The surface this antibody Fv covers on its target, an Mth938 domain-containing protein from Hippocampus comes, takes in helix ends, the adjoining loops and strands, and the N-terminus.

Target: MSSPEIVSLSWGRMAVKGAPSPYKDCKVWPGGSRAWDWRETGTEHRPGVQVADVQEVLDKGVDLLLIGRGMNMALQVPPSTVERVTATGVQVRVLQTEAAVAEYNRLARGGANVGGVFHSTC

Starting heavy (HC) and light (LC) variable domains: VH: QVQLQQSGPELVRPGVSVKISCKGSGYNFKNDLMHWVKQSHAESLEWIGVILPKDGDTNYNQKFKDKATMTVDISSSTAYLELARLTSEDSAIYYCARQAPQRIYLRYWGQGTLVTVSS VL: DIVMTQTPKFLLVSAGDKVTITCKASQSVLESLTWYQQKPGQSPKLLIYYASKRATGVPDRFTGSGYGTDFTFTISTVQAEDLAVYFCQQKLFRPSTFGGGTKVEIK

Predicted structure:
Amino acid sequence: MSSPEIVSLSWGRMAVKGAPSPYKDCKVWPGGSRAWDWRETGTEHRPGVQVADVQEVLDKGVDLLLIGRGMNMALQVPPSTVERVTATGVQVRVLQTEAAVAEYNRLARGGANVGGVFHSTC
Amino acid sequence: QVQLQQSGPELVRPGVSVKISCKGSGYNFKNDLMHWVKQSHAESLEWIGVILPKDGDTNYNQKFKDKATMTVDISSSTAYLELARLTSEDSAIYYCARQAPQRIYLRYWGQGTLVTVSS
Amino acid sequence: DIVMTQTPKFLLVSAGDKVTITCKASQSVLESLTWYQQKPGQSPKLLIYYASKRATGVPDRFTGSGYGTDFTFTISTVQAEDLAVYFCQQKLFRPSTFGGGTKVEIK
Repeated sequence: MSSPEIVSLSWGRMAVKGAPSPYKDCKVWPGGSRAWDWRETGTEHRPGVQVADVQEVLDKGVDLLLIGRGMNMALQVPPSTVERVTATGVQVRVLQTEAAVAEYNRLARGGANVGGVFHSTC
Repeated sequence: QVQLQQSGPELVRPGVSVKISCKGSGYNFKNDLMHWVKQSHAESLEWIGVILPKDGDTNYNQKFKDKATMTVDISSSTAYLELARLTSEDSAIYYCARQAPQRIYLRYWGQGTLVTVSS
Repeated sequence: DIVMTQTPKFLLVSAGDKVTITCKASQSVLESLTWYQQKPGQSPKLLIYYASKRATGVPDRFTGSGYGTDFTFTISTVQAEDLAVYFCQQKLFRPSTFGGGTKVEIK
């Protein structure tokens, strides 16, 4: 299964190829996507993204994880979260969400084993 | 202790199919990726593909798409590689290799299964 | 497909020599580069992952470096038990691909 393209991004709205409806925030992995619901993990903009937020994507065996930290970069990504993920050998890139989606799509079109979590508002 | 035990050597005639097994133990079989690798000779390793047992998702090297079929039986913690319509070019050692979900490397390999296709 | 060009194909060295092996990827694979050792009659053994990190139990004489397209693997002082074929592998892009191998022999 290949990583699905994110076919549109605007404030509060992300459409992923093959998904039946758009998301506000999303997780993507080779062969799938779903809503990224911060209530499942208790995540807030500060202190930010937890390993639990990315665990489902990591469980799919991706070699590269993209984190879109918001259109205005308001979502924090603690260095400790990045360190825990990279300690296992998975590469992590943290970017503003428009840049993260662009990089994700470039890699996915090129056949990379890439996944991500993307925040489409602040 | 993680172990991958592969089925024994196969000596077969051209045109038949063979099914190689790889039994995993010492880890949660359904959650970990299983890779298959072909070694035609000492300096030729080729990636065949990968399967995630819990949902059956596969990704094949296009070169092997019509040659190889990867399946699993979760109840027996066993992965299978079936090779169709064998030719002499299919003679090789075939390895299974486990990837833990958060790891990018193949630390645990089976012992290899030698497939010999004789005319 | 990402082509991994591994050089040299063969080295004949004396114990204590420095061994240097390179892999070049046909496009950037970032740090997603792994080195394996395969001794005669054995399965591949993981030595280096993430371009430069030694796997548990791997001696300090084995090192790796690189990023993007150019990667180097070094054995600082080769020992007799290091007789093996060495492979690089990239897994970032599918299909995953291996270098053509480097046979190291000790005279």

Numbering is sequential along each chain, and residues without an HC or LC label are the target's. All structures here are predicted, and every binding outcome is computed from them, not measured.

## Candidate 1

Per the model, mutating HC proline 101 to alanine and HC tyrosine 105 to arginine probably lowers affinity. In the starting design, these CDR-H3 residues rest on Asp59 and graze Thr88, respectively. The mutant cannot be placed reliably, and neither mutation can be blamed alone.

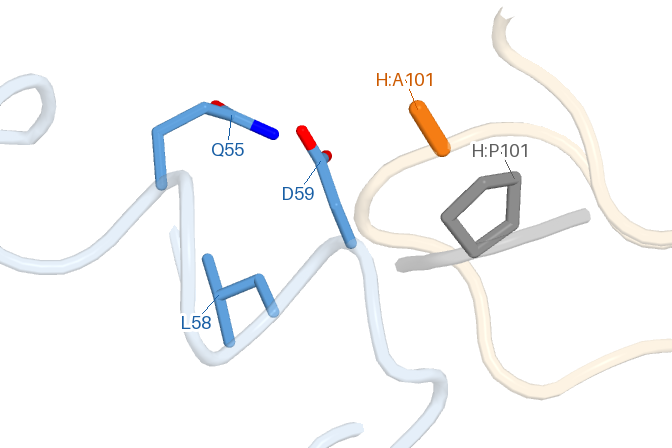
HC proline 101 to alanine near Gln55, Leu58 and Asp59, with the old side chain gray, the new orange and the target blue. These views use one predicted model apiece and draw its polar contacts as dashes; some don't hold up in repeat predictions, and the text doesn't count them.

## Candidate 2

With HC aspartate 55 to glycine and LC leucine 92 to phenylalanine, predicted association deteriorates sharply. Glycine cannot keep the CDR-H2 salt bridge to Lys60. In CDR-L3, phenylalanine may crowd the spot where leucine meets Leu64 and pairs its backbone with Asn113. No dependable complex emerges to separate these explanations.

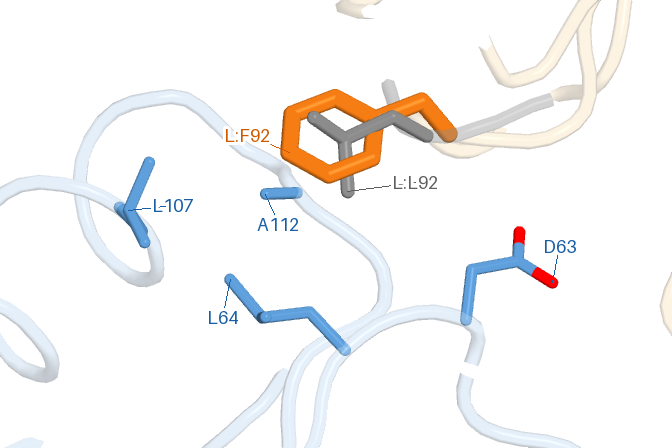
LC leucine 92 to phenylalanine, with Asp63, Leu64, Leu107 and Ala112.

## Candidate 3

LC serine 32 to leucine flags a possible large affinity loss. This CDR-L1 serine only brushes Asp63 and Gln91, yet replacing it leaves the docking uncertain. I suspect leucine is too bulky and greasy for that polar spot.

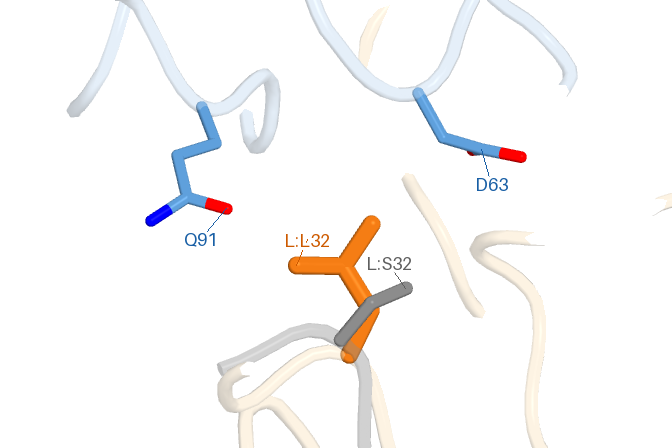
LC serine 32 to leucine beside Asp63 and Gln91.

## Candidate 4

The model suggests that HC glutamine 102 to serine, with LC leucine 30 to phenylalanine, boosts affinity. HC Ser102 retains the backbone hydrogen bond to Thr88, adds a main-chain bond with Leu58 and hydrogen-bonds to Gln55, perhaps because a shorter side chain lets CDR-H3 approach. LC Phe30 keeps the leucine's contact with Gln91 and extends to hydrophobic Leu64. Nearby, LC Tyr49 meets Gly89 and LC Lys53 bonds to the Thr86 backbone. Either mutation could be responsible, and both enter the current lead.

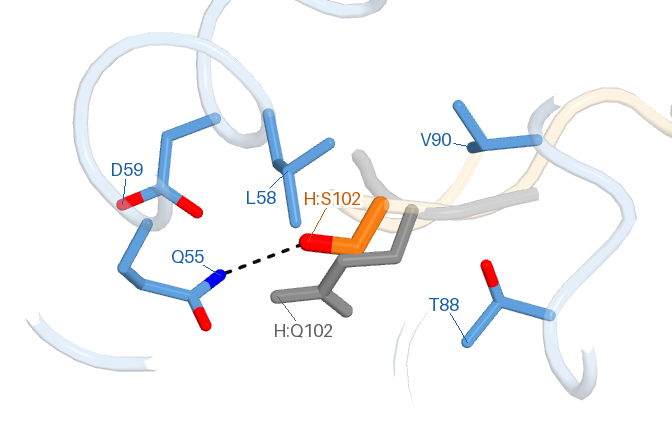
HC glutamine 102 to serine among Gln55, Leu58, Asp59, Thr88 and Val90.

## Candidate 5

With LC serine 32 to leucine, now on the current lead, modelled association again deteriorates badly. The serine still lies lightly against Asp63 and Gln91, and the mutant finds no convincing fit. Getting this result in both backgrounds supports the idea that space here is tight.

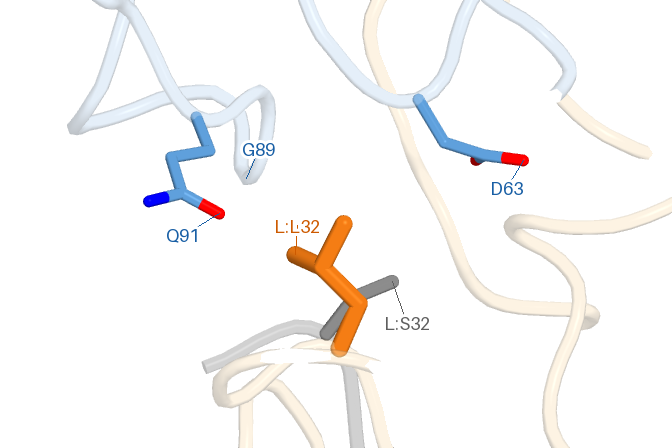
LC serine 32 to leucine, with Asp63, Gly89 and Gln91.

## Candidate 6

HC arginine 103 to histidine plus LC phenylalanine 93 to threonine signals a steep loss of predicted affinity. The arginine lies against Thr88, while the CDR-L3 phenylalanine covers Leu107, Gly110 and Ala112. Both replacements have less reach, but without a trustworthy complex I cannot apportion the damage.

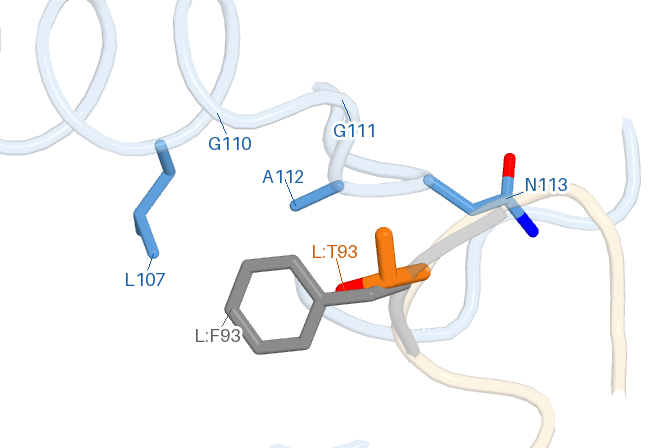
LC phenylalanine 93 to threonine, with Leu107, Gly110, Gly111, Ala112 and Asn113.

## Candidate 7

By the model's account, LC glutamate 31 to glutamine and LC arginine 94 to lysine together probably lower affinity a great deal. The glutamate only skims Gln91, whereas the arginine leans on Asn113 and pairs its backbone with Gly111. Lysine preserves charge but lacks the flat guanidinium group, which might matter. The mutant's placement is unresolved, so that remains a guess.

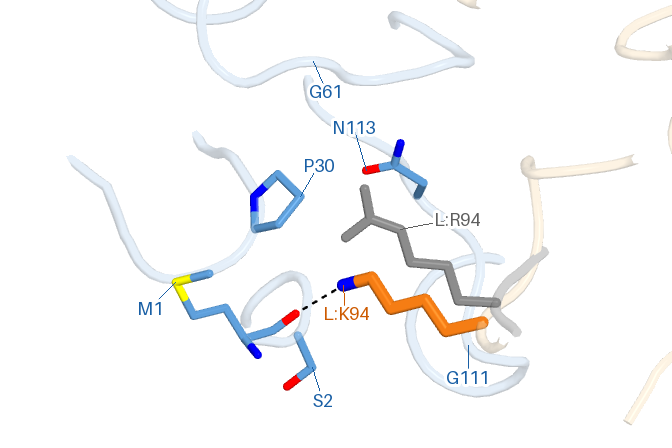
LC arginine 94 to lysine, with Met1, Ser2, Pro30, Gly61, Gly111 and Asn113.

## Candidate 8

With HC serine 102 to phenylalanine and LC glutamate 31 to arginine, association seems far poorer in the prediction. The serine sits close among Gln55, Leu58 and Thr88, where a ring could disrupt its hydrogen bonds. The charge reversal near Gln91 might also contribute, and no credible arrangement appears to settle the question.

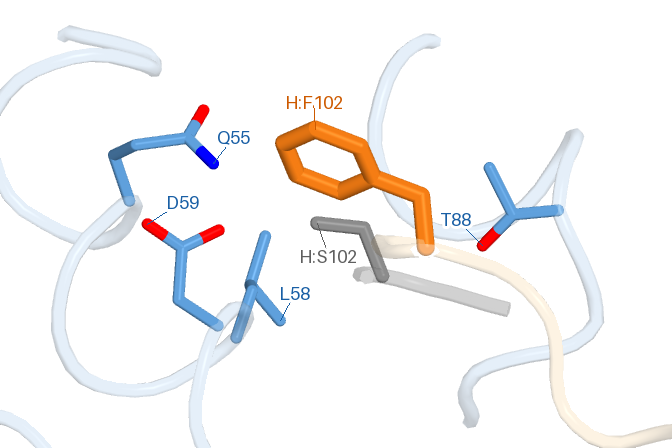
HC serine 102 to phenylalanine near Gln55, Leu58, Asp59 and Thr88.

## Candidate 9

LC phenylalanine 93 to threonine, by itself, flags a possible major affinity loss. The complex again becomes uncertain, presumably because a short, polar side chain cannot cover Leu107, Gly110 and Ala112 as the ring does. This mutation could account for candidate 6, leaving the effect of HC His103 unknown.

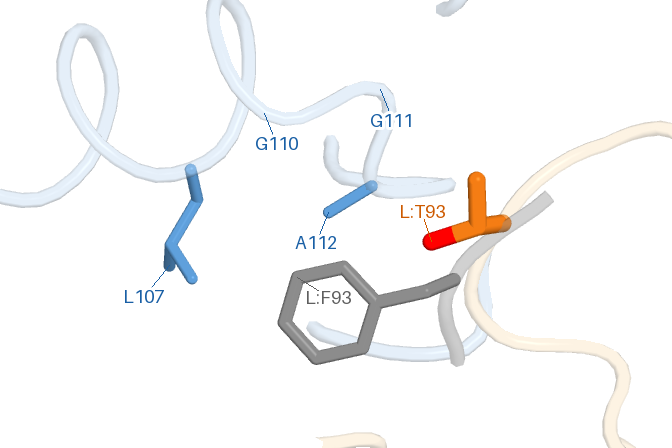
LC phenylalanine 93 to threonine against Leu107, Gly110, Gly111 and Ala112.

## Candidate 10

Per the model, HC isoleucine 104 to serine probably boosts affinity substantially. The isoleucine lies against Asp63, Gly89 and Val90. Serine stays in contact with Gly89 and Val90, hydrogen-bonds to Asp63 and the Gly89 backbone, and gains a main-chain bond with Thr88. HC Tyr105 settles onto Thr88 and LC Tyr50 onto Thr86, though LC Lys53 loses its bond there. Removing bulk plausibly lets the loop seat more closely. This becomes the current lead.

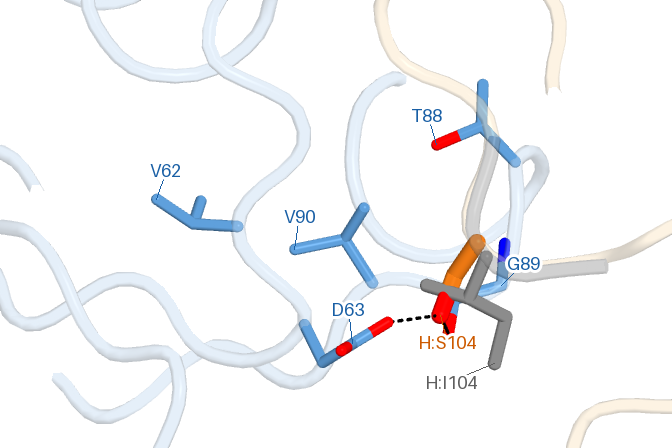
HC isoleucine 104 to serine among Val62, Asp63, Thr88, Gly89 and Val90.

## Candidate 11

With HC proline 101 to alanine and HC serine 104 to alanine, predicted association improves further. HC Ala101 only grazes Asp59, as the proline does by now. HC Ala104 gives up the hydroxyl's bonds but keeps the Thr88 main-chain bond and the fit against Gly89 and Val90. These contacts do not explain the gain, but they suggest that small size matters more than polarity at HC 104. Both mutations join the current lead, which makes HC Arg105 the likelier culprit in candidate 1, although the background differs.

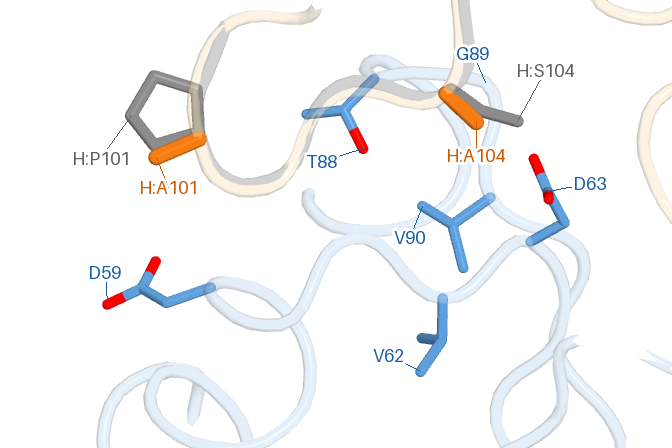
HC serine 104 and proline 101, each to alanine, with Asp59, Val62, Asp63, Thr88, Gly89 and Val90.

## Candidate 12

HC aspartate 57 to lysine with LC lysine 53 to asparagine flags a possible affinity loss. HC Lys57 still touches Met1 and adds a bond to the Gly31 backbone, while LC 53 remains marginal to Thr86 and Ala87. However, the HC Asp55 salt bridge to Lys60 disappears, as do contacts of HC Leu33 with Gly61 and LC Leu92 with Ala112. Those losses may outweigh the new bond.

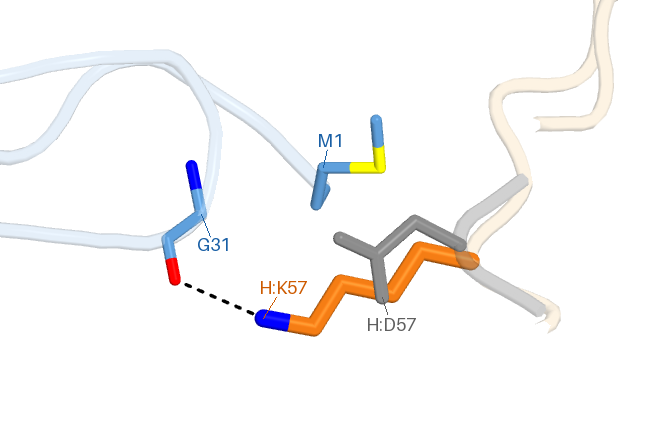
HC aspartate 57 to lysine near Met1 and Gly31.

## Candidate 13

In the model, LC glutamate 31 to lysine with LC phenylalanine 93 to tyrosine probably leaves affinity about unchanged. The hydrogen bond from LC 31 to Gln91 uses backbone and survives the charge reversal. Tyrosine still covers Gly110 and Ala112 but loses Leu107, and LC Tyr50 and LC Leu92 slip off Val90 and Asp63, respectively. Keeping a ring appears sufficient, and the current lead stays.

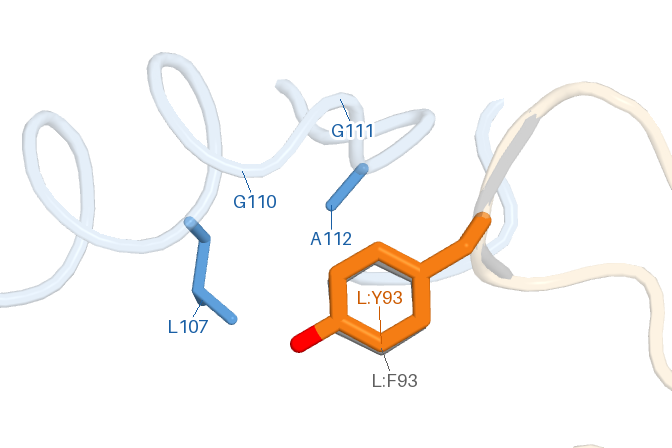
LC phenylalanine 93 to tyrosine, with Leu107, Gly110, Gly111 and Ala112.

## Candidate 14

With HC lysine 30 to threonine and LC glutamate 31 to leucine, computed association seems to hold. HC 30, in CDR-H1, has no lasting target contact either way. LC Leu31 keeps the backbone bond and also rests against Gln91, to which LC Ser32 now hydrogen-bonds, while LC Tyr50 loses Val90. Neither mutation is carried forward.

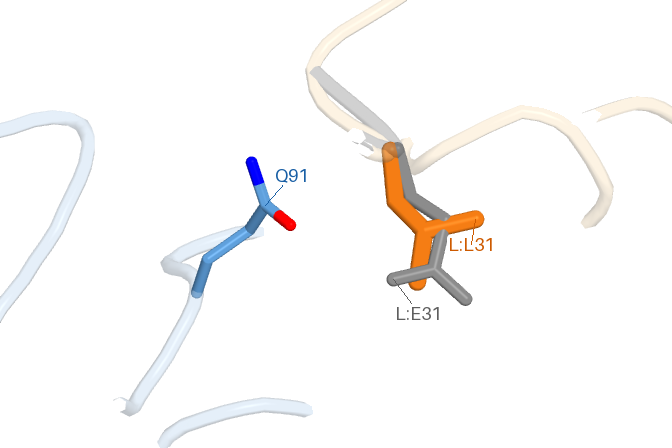
LC glutamate 31 to leucine beside Gln91.

## What the target wants

Candidate 11 is the best overall, with a confidently modelled interface and far better predicted binding than the start. It carries HC Ala101, HC Ser102, HC Ala104 and LC Phe30.

Final design: VH: QVQLQQSGPELVRPGVSVKISCKGSGYNFKNDLMHWVKQSHAESLEWIGVILPKDGDTNYNQKFKDKATMTVDISSSTAYLELARLTSEDSAIYYCARQAASRAYLRYWGQGTLVTVSS VL: DIVMTQTPKFLLVSAGDKVTITCKASQSVFESLTWYQQKPGQSPKLLIYYASKRATGVPDRFTGSGYGTDFTFTISTVQAEDLAVYFCQQKLFRPSTFGGGTKVEIK

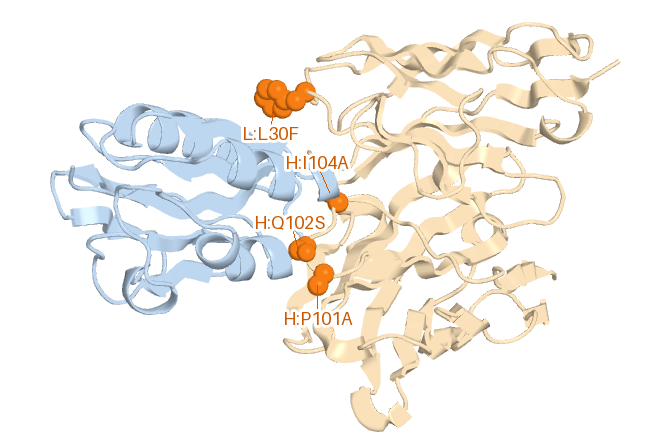
The final complex, with the target pale blue, the binder pale orange and side chains differing from the start as orange spheres.

The predictions favor a CDR-H3 whose backbone can hydrogen-bond to Leu58 and Thr88, with alanine or serine at HC 104 and, less certainly, serine at HC 102. They favor an aromatic ring at LC 93 over Gly110 and Ala112, and a small residue at LC 32. LC Phe30 appears to suit Leu64, though it is never tested alone.

The best model also retains salt bridges from HC Asp55 to Lys60 and LC Lys91 to Asp63, plus backbone pairing of LC Leu92 with Asn113 and LC Arg94 with Gly111. LC 31 looks permissive, accepting lysine or leucine in paired mutations.

The clearest things to avoid are leucine at LC 32, threonine at LC 93 and isoleucine at HC 104. On weaker evidence, the predictions also discourage bulk at HC 102 and anything that breaks the Lys60 salt bridge.